# Nanobody variants against CEMIP

Target, a segment of human CEMIP (UniProt Q8WUJ3): NDFAYIEVDGKKYPSSEDGIQVVVIDGNQGRVVSHTSFRNSILQGIPWQLFNYVATIPDNSIVLMASKGRYVSRGPWTRVLEKLGADRGLKLKEQMAFVGFKGSFRPIWVTLDTEDHKAKIFQVVPIPVVKKKKL

Starting nanobody (VHH): QVQLVESGGGLVQPGGSLRLSCAASGFTFSDHDMMWVRQAPGKGPEWIAHIADSGDTNRDDSTKGRFTISRDNAKNTLYLQMTSLKPEDTALYYCARGFSRKTSHEVRGPGTQVTVSS

In silico complex, binder last:
Amino acid sequence: NDFAYIEVDGKKYPSSEDGIQVVVIDGNQGRVVSHTSFRNSILQGIPWQLFNYVATIPDNSIVLMASKGRYVSRGPWTRVLEKLGADRGLKLKEQMAFVGFKGSFRPIWVTLDTEDHKAKIFQVVPIPVVKKKKL
Amino acid sequence: QVQLVESGGGLVQPGGSLRLSCAASGFTFSDHDMMWVRQAPGKGPEWIAHIADSGDTNRDDSTKGRFTISRDNAKNTLYLQMTSLKPEDTALYYCARGFSRKTSHEVRGPGTQVTVSS
């Protein structure tokens, strides 16, 4: 179970190092705008690189995260999940997958799956297709 | 200019208490999570406690409830109340600005030394 990837609309985003990987999707157009990995040495220390990366994510972004291998499942980096919509007091297990949102509200599709053997989320997230549509 | 400045450290006997303060300036303090970190000589940084912009807290179990983080947004100040101090708590204690929803830069203070010795 060393395979870890994020797949968006058929395209896979693999990771080669233990830790977590992050894919950011523009919530207006549904396009992937970045893919970044954070290895365990970053997650175990003061996670400046992760905090700064997440702070630069534009509002209205879908943020996908997945663990790779034996990742650091504790520490201050995990607060990022709560800021992207995960429930408070969450305990991460040996694997995790997460669909979150950077914005002023918490969409109902925000989901965390964390398990000892395999964590997986399959989700269809509604994206506005054309700027002219109204809610 | 973004700045964090710690105070309140010093020499204390085992079993004693200290209250650390961290004064923040140059940014909207209430928009940011804040945290306390310590570093003993020859060791890597150790996260101690984290407080959300909402006031919710989390701490590392290693302190076993002896340390309490708090904030006063009106005074732009972060606090760490330490009790039942042990020699293993000897370290440089510094505050760090944490996650926010807006762009931020890595910011930590220079730290305040806490020494627990008889």
């Amino acid at each position: 179970n060393d395979f870890a990837y994020i797949e968006v609309d058929g395209k896979k985003y693999p990771s080669s190092e233990d830790g977590i990987q992050v894919v950011v999707i523009d919530g207006n157009q549904g396009r992937v705008v970045s893919h970044t990995s954070f290895r365990n040495s970053i997650l175990q220390g003061i996670p400046w690189q992760l905090f700064n990366y997440v702070a630069t994510i534009p509002d209205n972004s879908i943020v996908l995260m997945a663990s790779k291998g034996r990742y650091v499942s504790r520490g201050p980096w995990t607060r990022v999940l709560e800021k992207l919509g995960a429930d408070r007091g969450l305990k991460l297990k040996e694997q995790m997958a997460f669909v979150g949102f950077k914005g002023s509200f918490r969409p109902i599709w925000v989901t965390l799956d964390t398990e000892d053997h395999k964590a997986k989320i399959f989700q269809v997230v509604p994206i506005p297709v054309v700027k002219k549509k109204k809610l | 200019q973004v700045q964090l400045v710690e105070s309140g450290g010093g020499l204390v006997q085992p079993g004693g208490s200290l209250r650390l303060s961290c004064a923040a300036s140059g940014f909207t303090f209430s928009d940011h999570d804040m945290m306390w970190v310590r570093q003993a000589p020859g060791k890597g940084p150790e996260w101690i406690a984290h407080i959300a912009d909402s006031g919710d807290t989390n701490r590392d179990d290693s302190t076993k409830g002896r340390f309490t983080i708090s904030r006063d947004n009106a005074k732009n100040t972060l606090y760490l109340q330490m009790t039942s101090l042990k020699p293993e708590d000897t370290a440089l204690y510094y505050c760090a600005r944490g996650f926010s929803r807006k762009t931020s830069h890595e910011v930590r203070g220079p730290g305040t030394q806490v020494t627990v010795s008889s």

The site on the target is largely helical. It combines a nonpolar surface (I46, W48, F51, V54, P76, V80) with basic residues (R74, R79, K83, R88, K102), the polar N52 and the acidic E82. Numbering runs sequentially along each chain and follows no antibody scheme. All structures and binding outcomes here are computed, and none is measured.

## Trial 1: D33->Q and E106->F

With D33->Q in CDR1 and E106->F in CDR3, the binder is predicted to underperform the starting design. Both mutations remove a negative charge, but neither design can be placed reliably on the target, so contacts cannot explain the difference. The starting design remains the current lead.

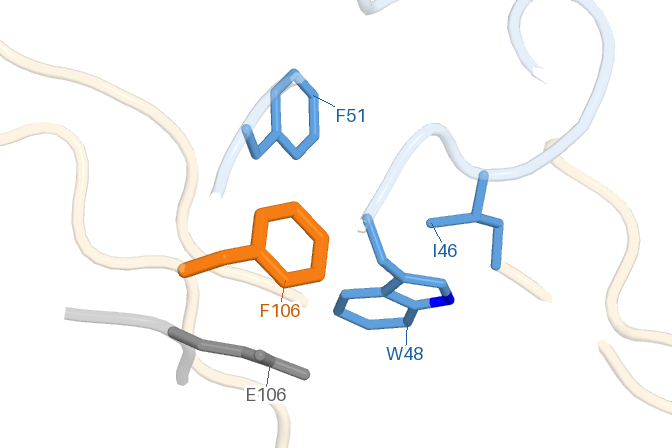
E106->F near target I46, W48 and F51, with the old side chain in gray, the new one in orange and target residues in blue. In every panel, a dashed line is a polar contact in that particular model; the description keeps to bonds found in a majority of the models.

## Trial 2: H50->Y and E106->D

Following H50->Y in CDR2 and E106->D, the binder is expected to bind more tightly. A defined binding mode appears, in which binder Y50 rests against target P76 and R79 while binder D106 only grazes target W48. A tyrosine ring suits the flat surfaces of proline and arginine, although either mutation could be responsible for the gain. Both carry forward.

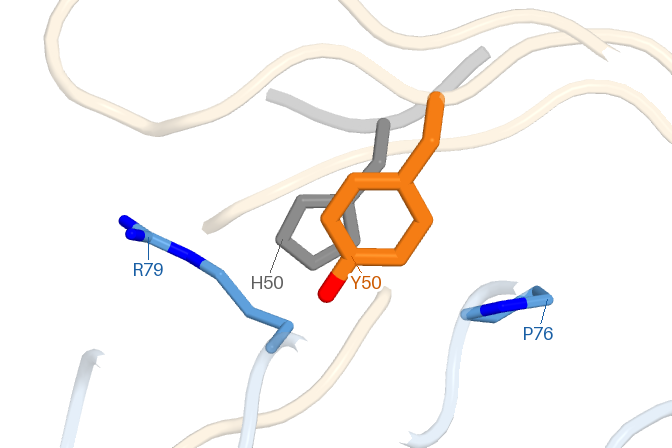
H50->Y with target P76 and R79.

## Trial 3: Y50->E and D56->H

The prediction is that Y50->E and D56->H, both in CDR2, weaken binding. They remove the ring that meets target P76 and R79 and the carboxylate that forms a salt bridge with target R88. The variant has no clear placement, and either loss could be the reason.

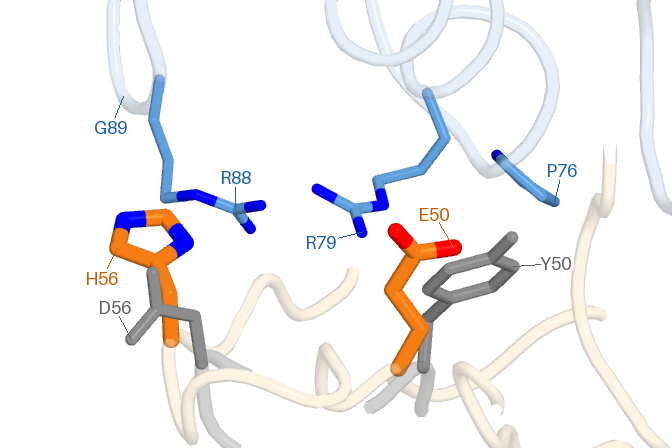
Y50->E and D56->H with target P76, R79, R88 and G89.

## Trial 4: F99->N and D106->E

Following F99->N and D106->E in CDR3, the modelled complex is far less stable. In the current lead, binder F99 nestles among target F51, V54, R79, V80 and K83. A small polar amide probably fills that space poorly, and no dependable binding mode remains. However, D106->E also undoes part of trial 2, so the loss cannot be assigned to position 99 alone.

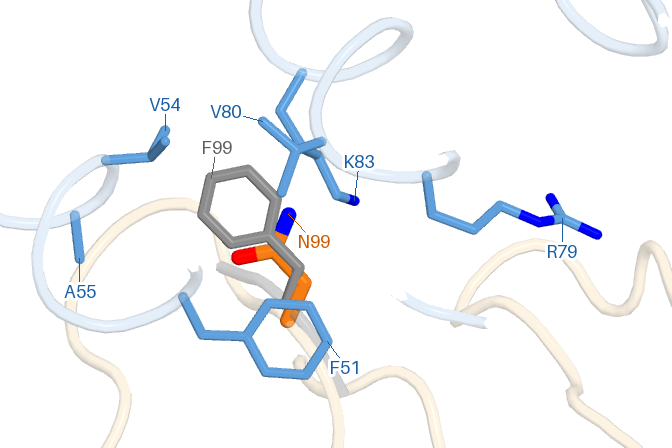
F99->N with target F51, V54, A55, R79, V80 and K83.

## Trial 5: D33->S and D106->E

With D33->S and D106->E in place, the binder is predicted to fall far behind the current lead. Binder D33 lies against target R79 and forms a salt bridge with it, which a neutral serine cannot do. The variant's position on the target becomes uncertain, and the longer acid at binder position 106 may again contribute.

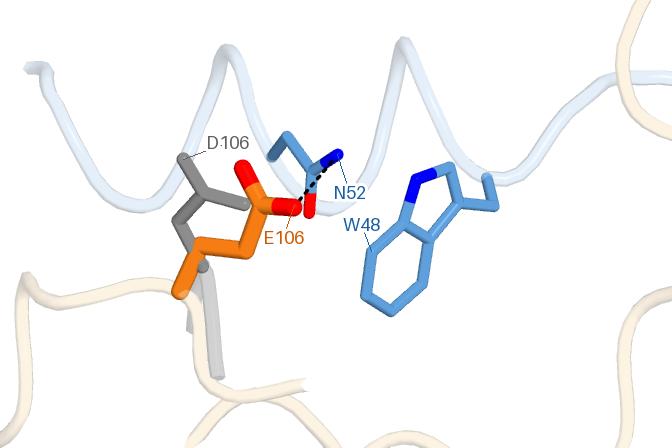
D106->E with target W48 and N52.

## Trial 6: D33->N and D106->E

Following D33->N and D106->E, the binder is expected to bind much less tightly. Asparagine keeps roughly the shape of aspartate without the charge that pairs with target R79, and the binding mode is again unresolved. This fits a need for that charge, but trials 4 to 6 all share D106->E, which could equally explain them.

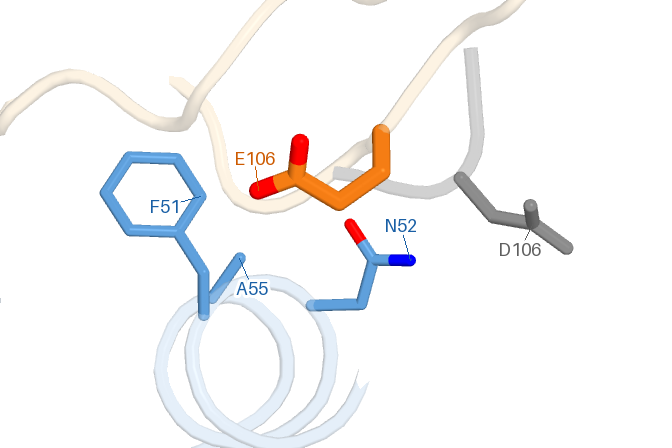
D106->E with target F51, N52 and A55.

## Trial 7: Y50->A, D53->K and N58->E

The CDR2 mutations Y50->A, D53->K and N58->E are predicted to weaken binding greatly. Alanine lacks the ring that covers target P76 and R79. Binder D53 forms salt bridges with target R79 and K83, which would probably repel a lysine, while binder N58 has no consistent contact to lose. The variant finds no settled orientation, and the current lead stands.

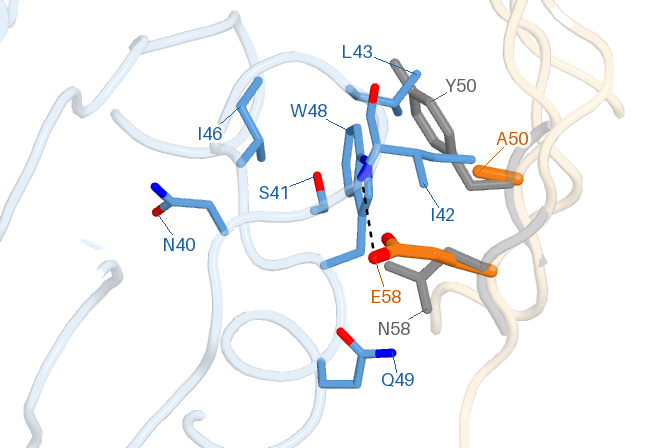
N58->E and Y50->A with target residues including L43, I46, W48 and Q49.

## Trial 8: M35->V and R101->Q

Following M35->V in CDR1 and R101->Q in CDR3, the modelled complex is more stable. Binder V35 keeps the methionine's contacts with target I46 and P76 but no longer reaches W48. Binder Q101 still touches target K83, but gives up the arginine's packing against K102 and its backbone-mediated hydrogen bonds with K102 and G103.

Elsewhere, binder W47 meets target R74, binder Y50 meets target G75, and binder R59 gains a backbone hydrogen bond to target R74. A smaller side chain at position 35 may let the surfaces settle together, or removing a positive charge beside target lysines may ease repulsion. The trial does not separate these explanations, and both mutations carry forward.

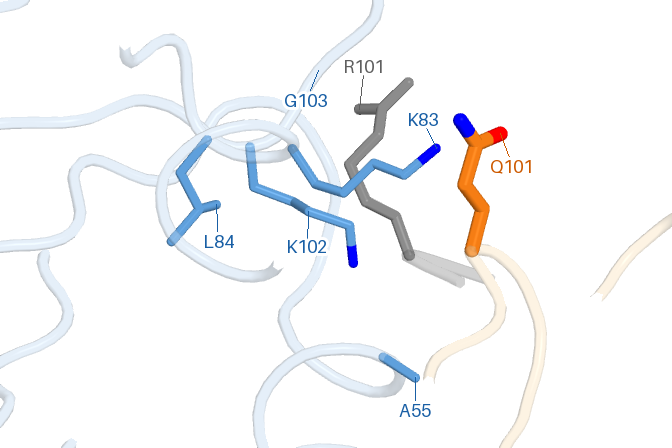
R101->Q with target A55, K83, L84, K102 and G103.

## Trial 9: A52->W and D53->Y

With A52->W and D53->Y in CDR2, the binder is predicted to underperform the current lead. Despite its bulk, binder W52 contacts only target R79, as alanine does. Binder Y53 loses the salt bridges to target R79 and K83 and makes no lasting contact in return, a plausible cost.

Binder D60 gains a salt bridge with target R74, and binder S104 meets target W48. Meanwhile, binder V35, W47 and Y50 part from target P76, R74 and G75, respectively. Neither mutation is kept.

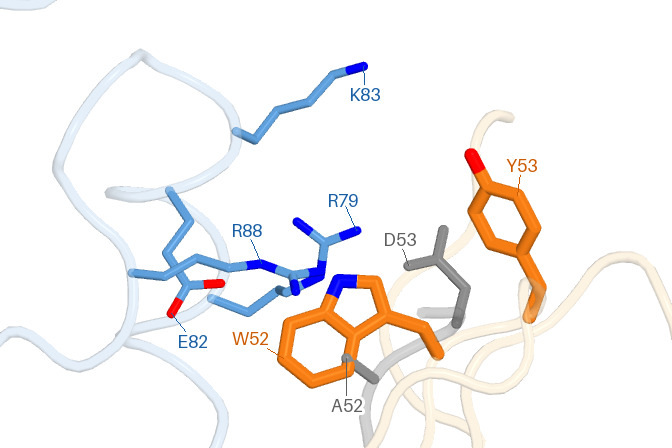
A52->W and D53->Y with target R79, E82, K83 and R88.

## Trial 10: D33->I and A52->Q

Following D33->I and A52->Q, the binder is expected to bind far less tightly. Both original residues touch target R79, and isoleucine cannot replace the aspartate's salt bridge. No trustworthy placement emerges even though binder D106 is retained. This adds support for an acid at position 33, although the glutamine may also be harmful.

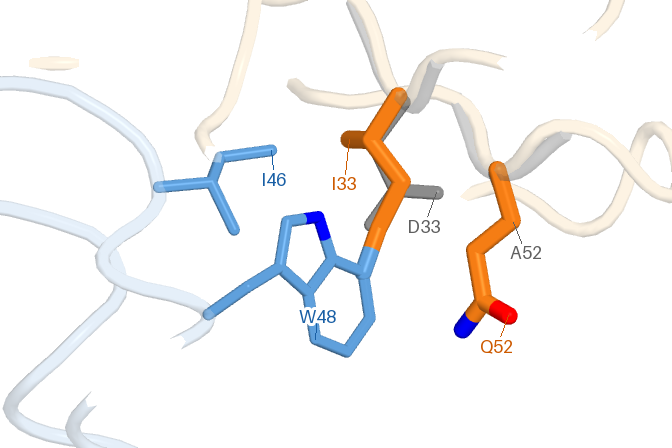
D33->I and A52->Q with target I46 and W48.

## Trial 11: A52->Y and S104->Y

The prediction is that A52->Y in CDR2 and S104->Y in CDR3 strengthen binding. Binder Y52 keeps the contact with target R79, extends to E82 and R88, and hydrogen-bonds to E82. Binder Y104 preserves the backbone hydrogen bond to target N52 and adds packing against target W48.

Tyrosine plausibly suits both places, offering a polar tip among charged residues and an aromatic face beside tryptophan. The contacts of binder V35, W47 and Y50 lost in trial 9 disappear here too, so they seem dispensable. Both tyrosines join the current lead.

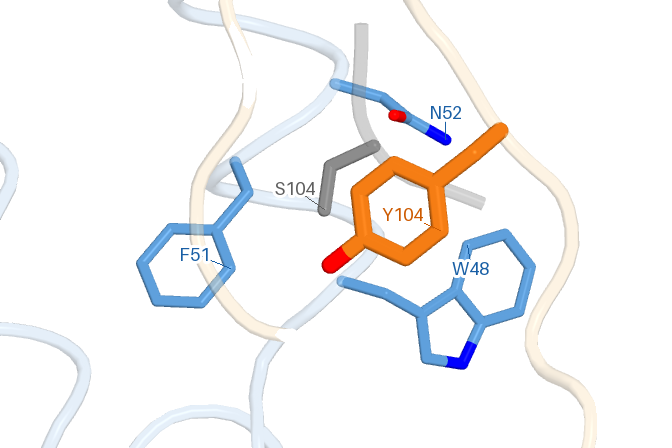
S104->Y with target W48, F51 and N52.

## Trial 12: Y52->E and D106->M

Following Y52->E and D106->M, the modelled complex is much less stable. Binder E52 forms a salt bridge with target R79 but loses E82 and R88. Binder M106 spreads across target I46, P47, W48 and F51, where aspartate touches only W48.

The nanobody also shifts. Its V35 trades target I46 for P76, its V37 and P45 meet target G45, and its D56 loses both packing and a salt bridge with target R88. The new contacts apparently do not make up for those lost, and the variant is dropped.

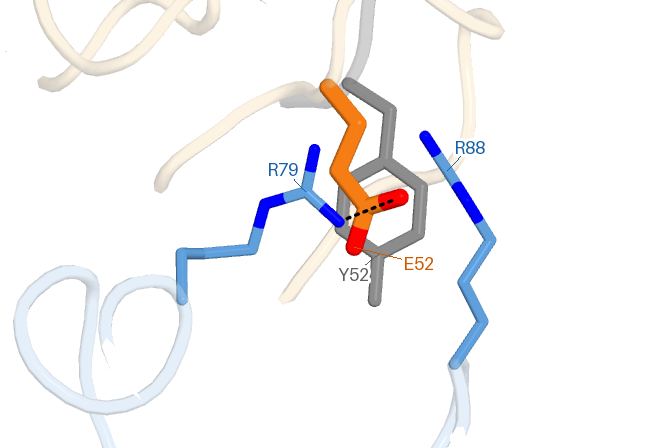
Y52->E with target R79 and R88.

## Trial 13: Y52->D and T103->N

With Y52->D and T103->N in place, the binder is predicted to trail the current lead by a wide margin. Aspartate is probably too short to span target R79, E82 and R88 as tyrosine does. The CDR3 mutation also replaces a threonine that sits against target N52. The variant has no reliable geometry from which to judge new contacts.

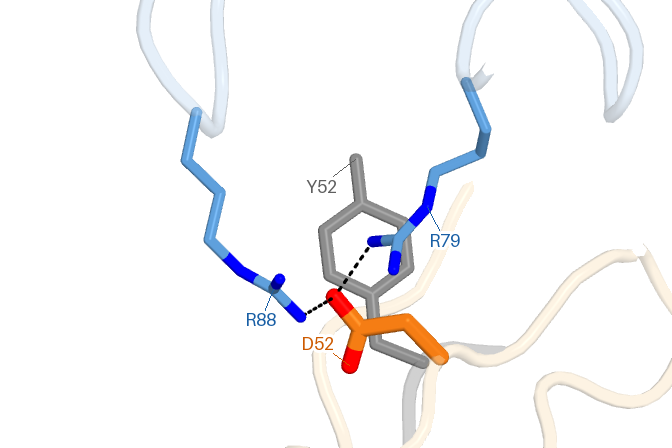
Y52->D with target R79 and R88.

## Trial 14: Y52->Q and Y104->L

Following Y52->Q and Y104->L, the binder is expected to bind much more weakly. The rings that meet target R79, E82 and R88 on one side and W48 on the other are gone, and the binding mode becomes unclear. Glutamine can still hydrogen-bond and leucine is still nonpolar, so aromatic shape may matter at one or both positions. The current lead is unchanged.

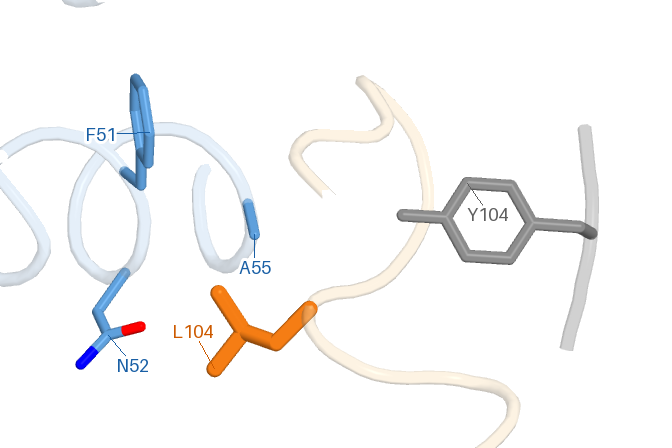
Y104->L with target F51, N52 and A55.

## Final design: M35->V, H50->Y, A52->Y, R101->Q, S104->Y and E106->D

The best design overall is the variant from trial 11: QVQLVESGGGLVQPGGSLRLSCAASGFTFSDHDMVWVRQAPGKGPEWIAYIYDSGDTNRDDSTKGRFTISRDNAKNTLYLQMTSLKPEDTALYYCARGFSQKTYHDVRGPGTQVTVSS

It is predicted to bind far better than the starting design, with moderate confidence in the modelled interface.

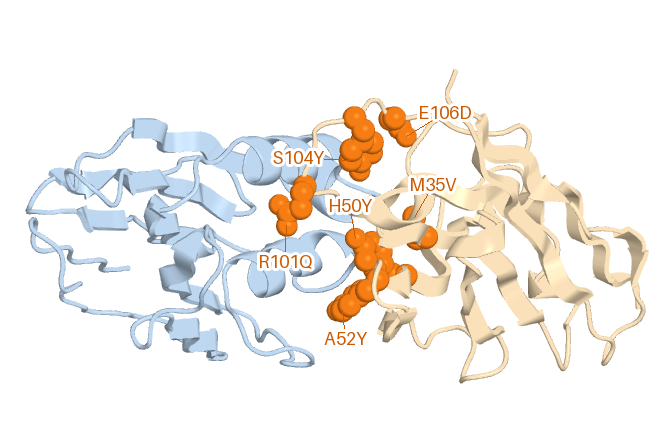
The whole final complex, with the target in pale blue, the binder in pale orange and side chains that differ from the start as orange spheres.

## What the target wants from a binder

The predictions favor acidic side chains facing the target's arginines. Binder D33 and D53 pair with target R79, binder D56 with target R88, and the framework's D60 with target R74.

They also favor aromatic rings alongside those charges. Binder F99 occupies the patch around target F51, V54 and V80, and binder Y50 covers target F51, P76 and R79. Binder Y52 spans target R79, E82 and R88, while binder Y104 lies against target W48. Binder V35 and V37 add nonpolar contact with target I46, as binder W47 does with target G75 and P76. The best design also has a neutral Q101 and a short acid, D106.

The predictions disfavor removing or reversing the acids at binder positions 33, 53 and 56, and replacing the rings at 50, 52, 99 and 104 with nonaromatic side chains. An extra acid is not automatically useful, since variants with one at position 52 fare much worse. Variants that put E, F or M at position 106 also lose ground. Every trial changes more than one residue, so each preference for a single position remains an inference.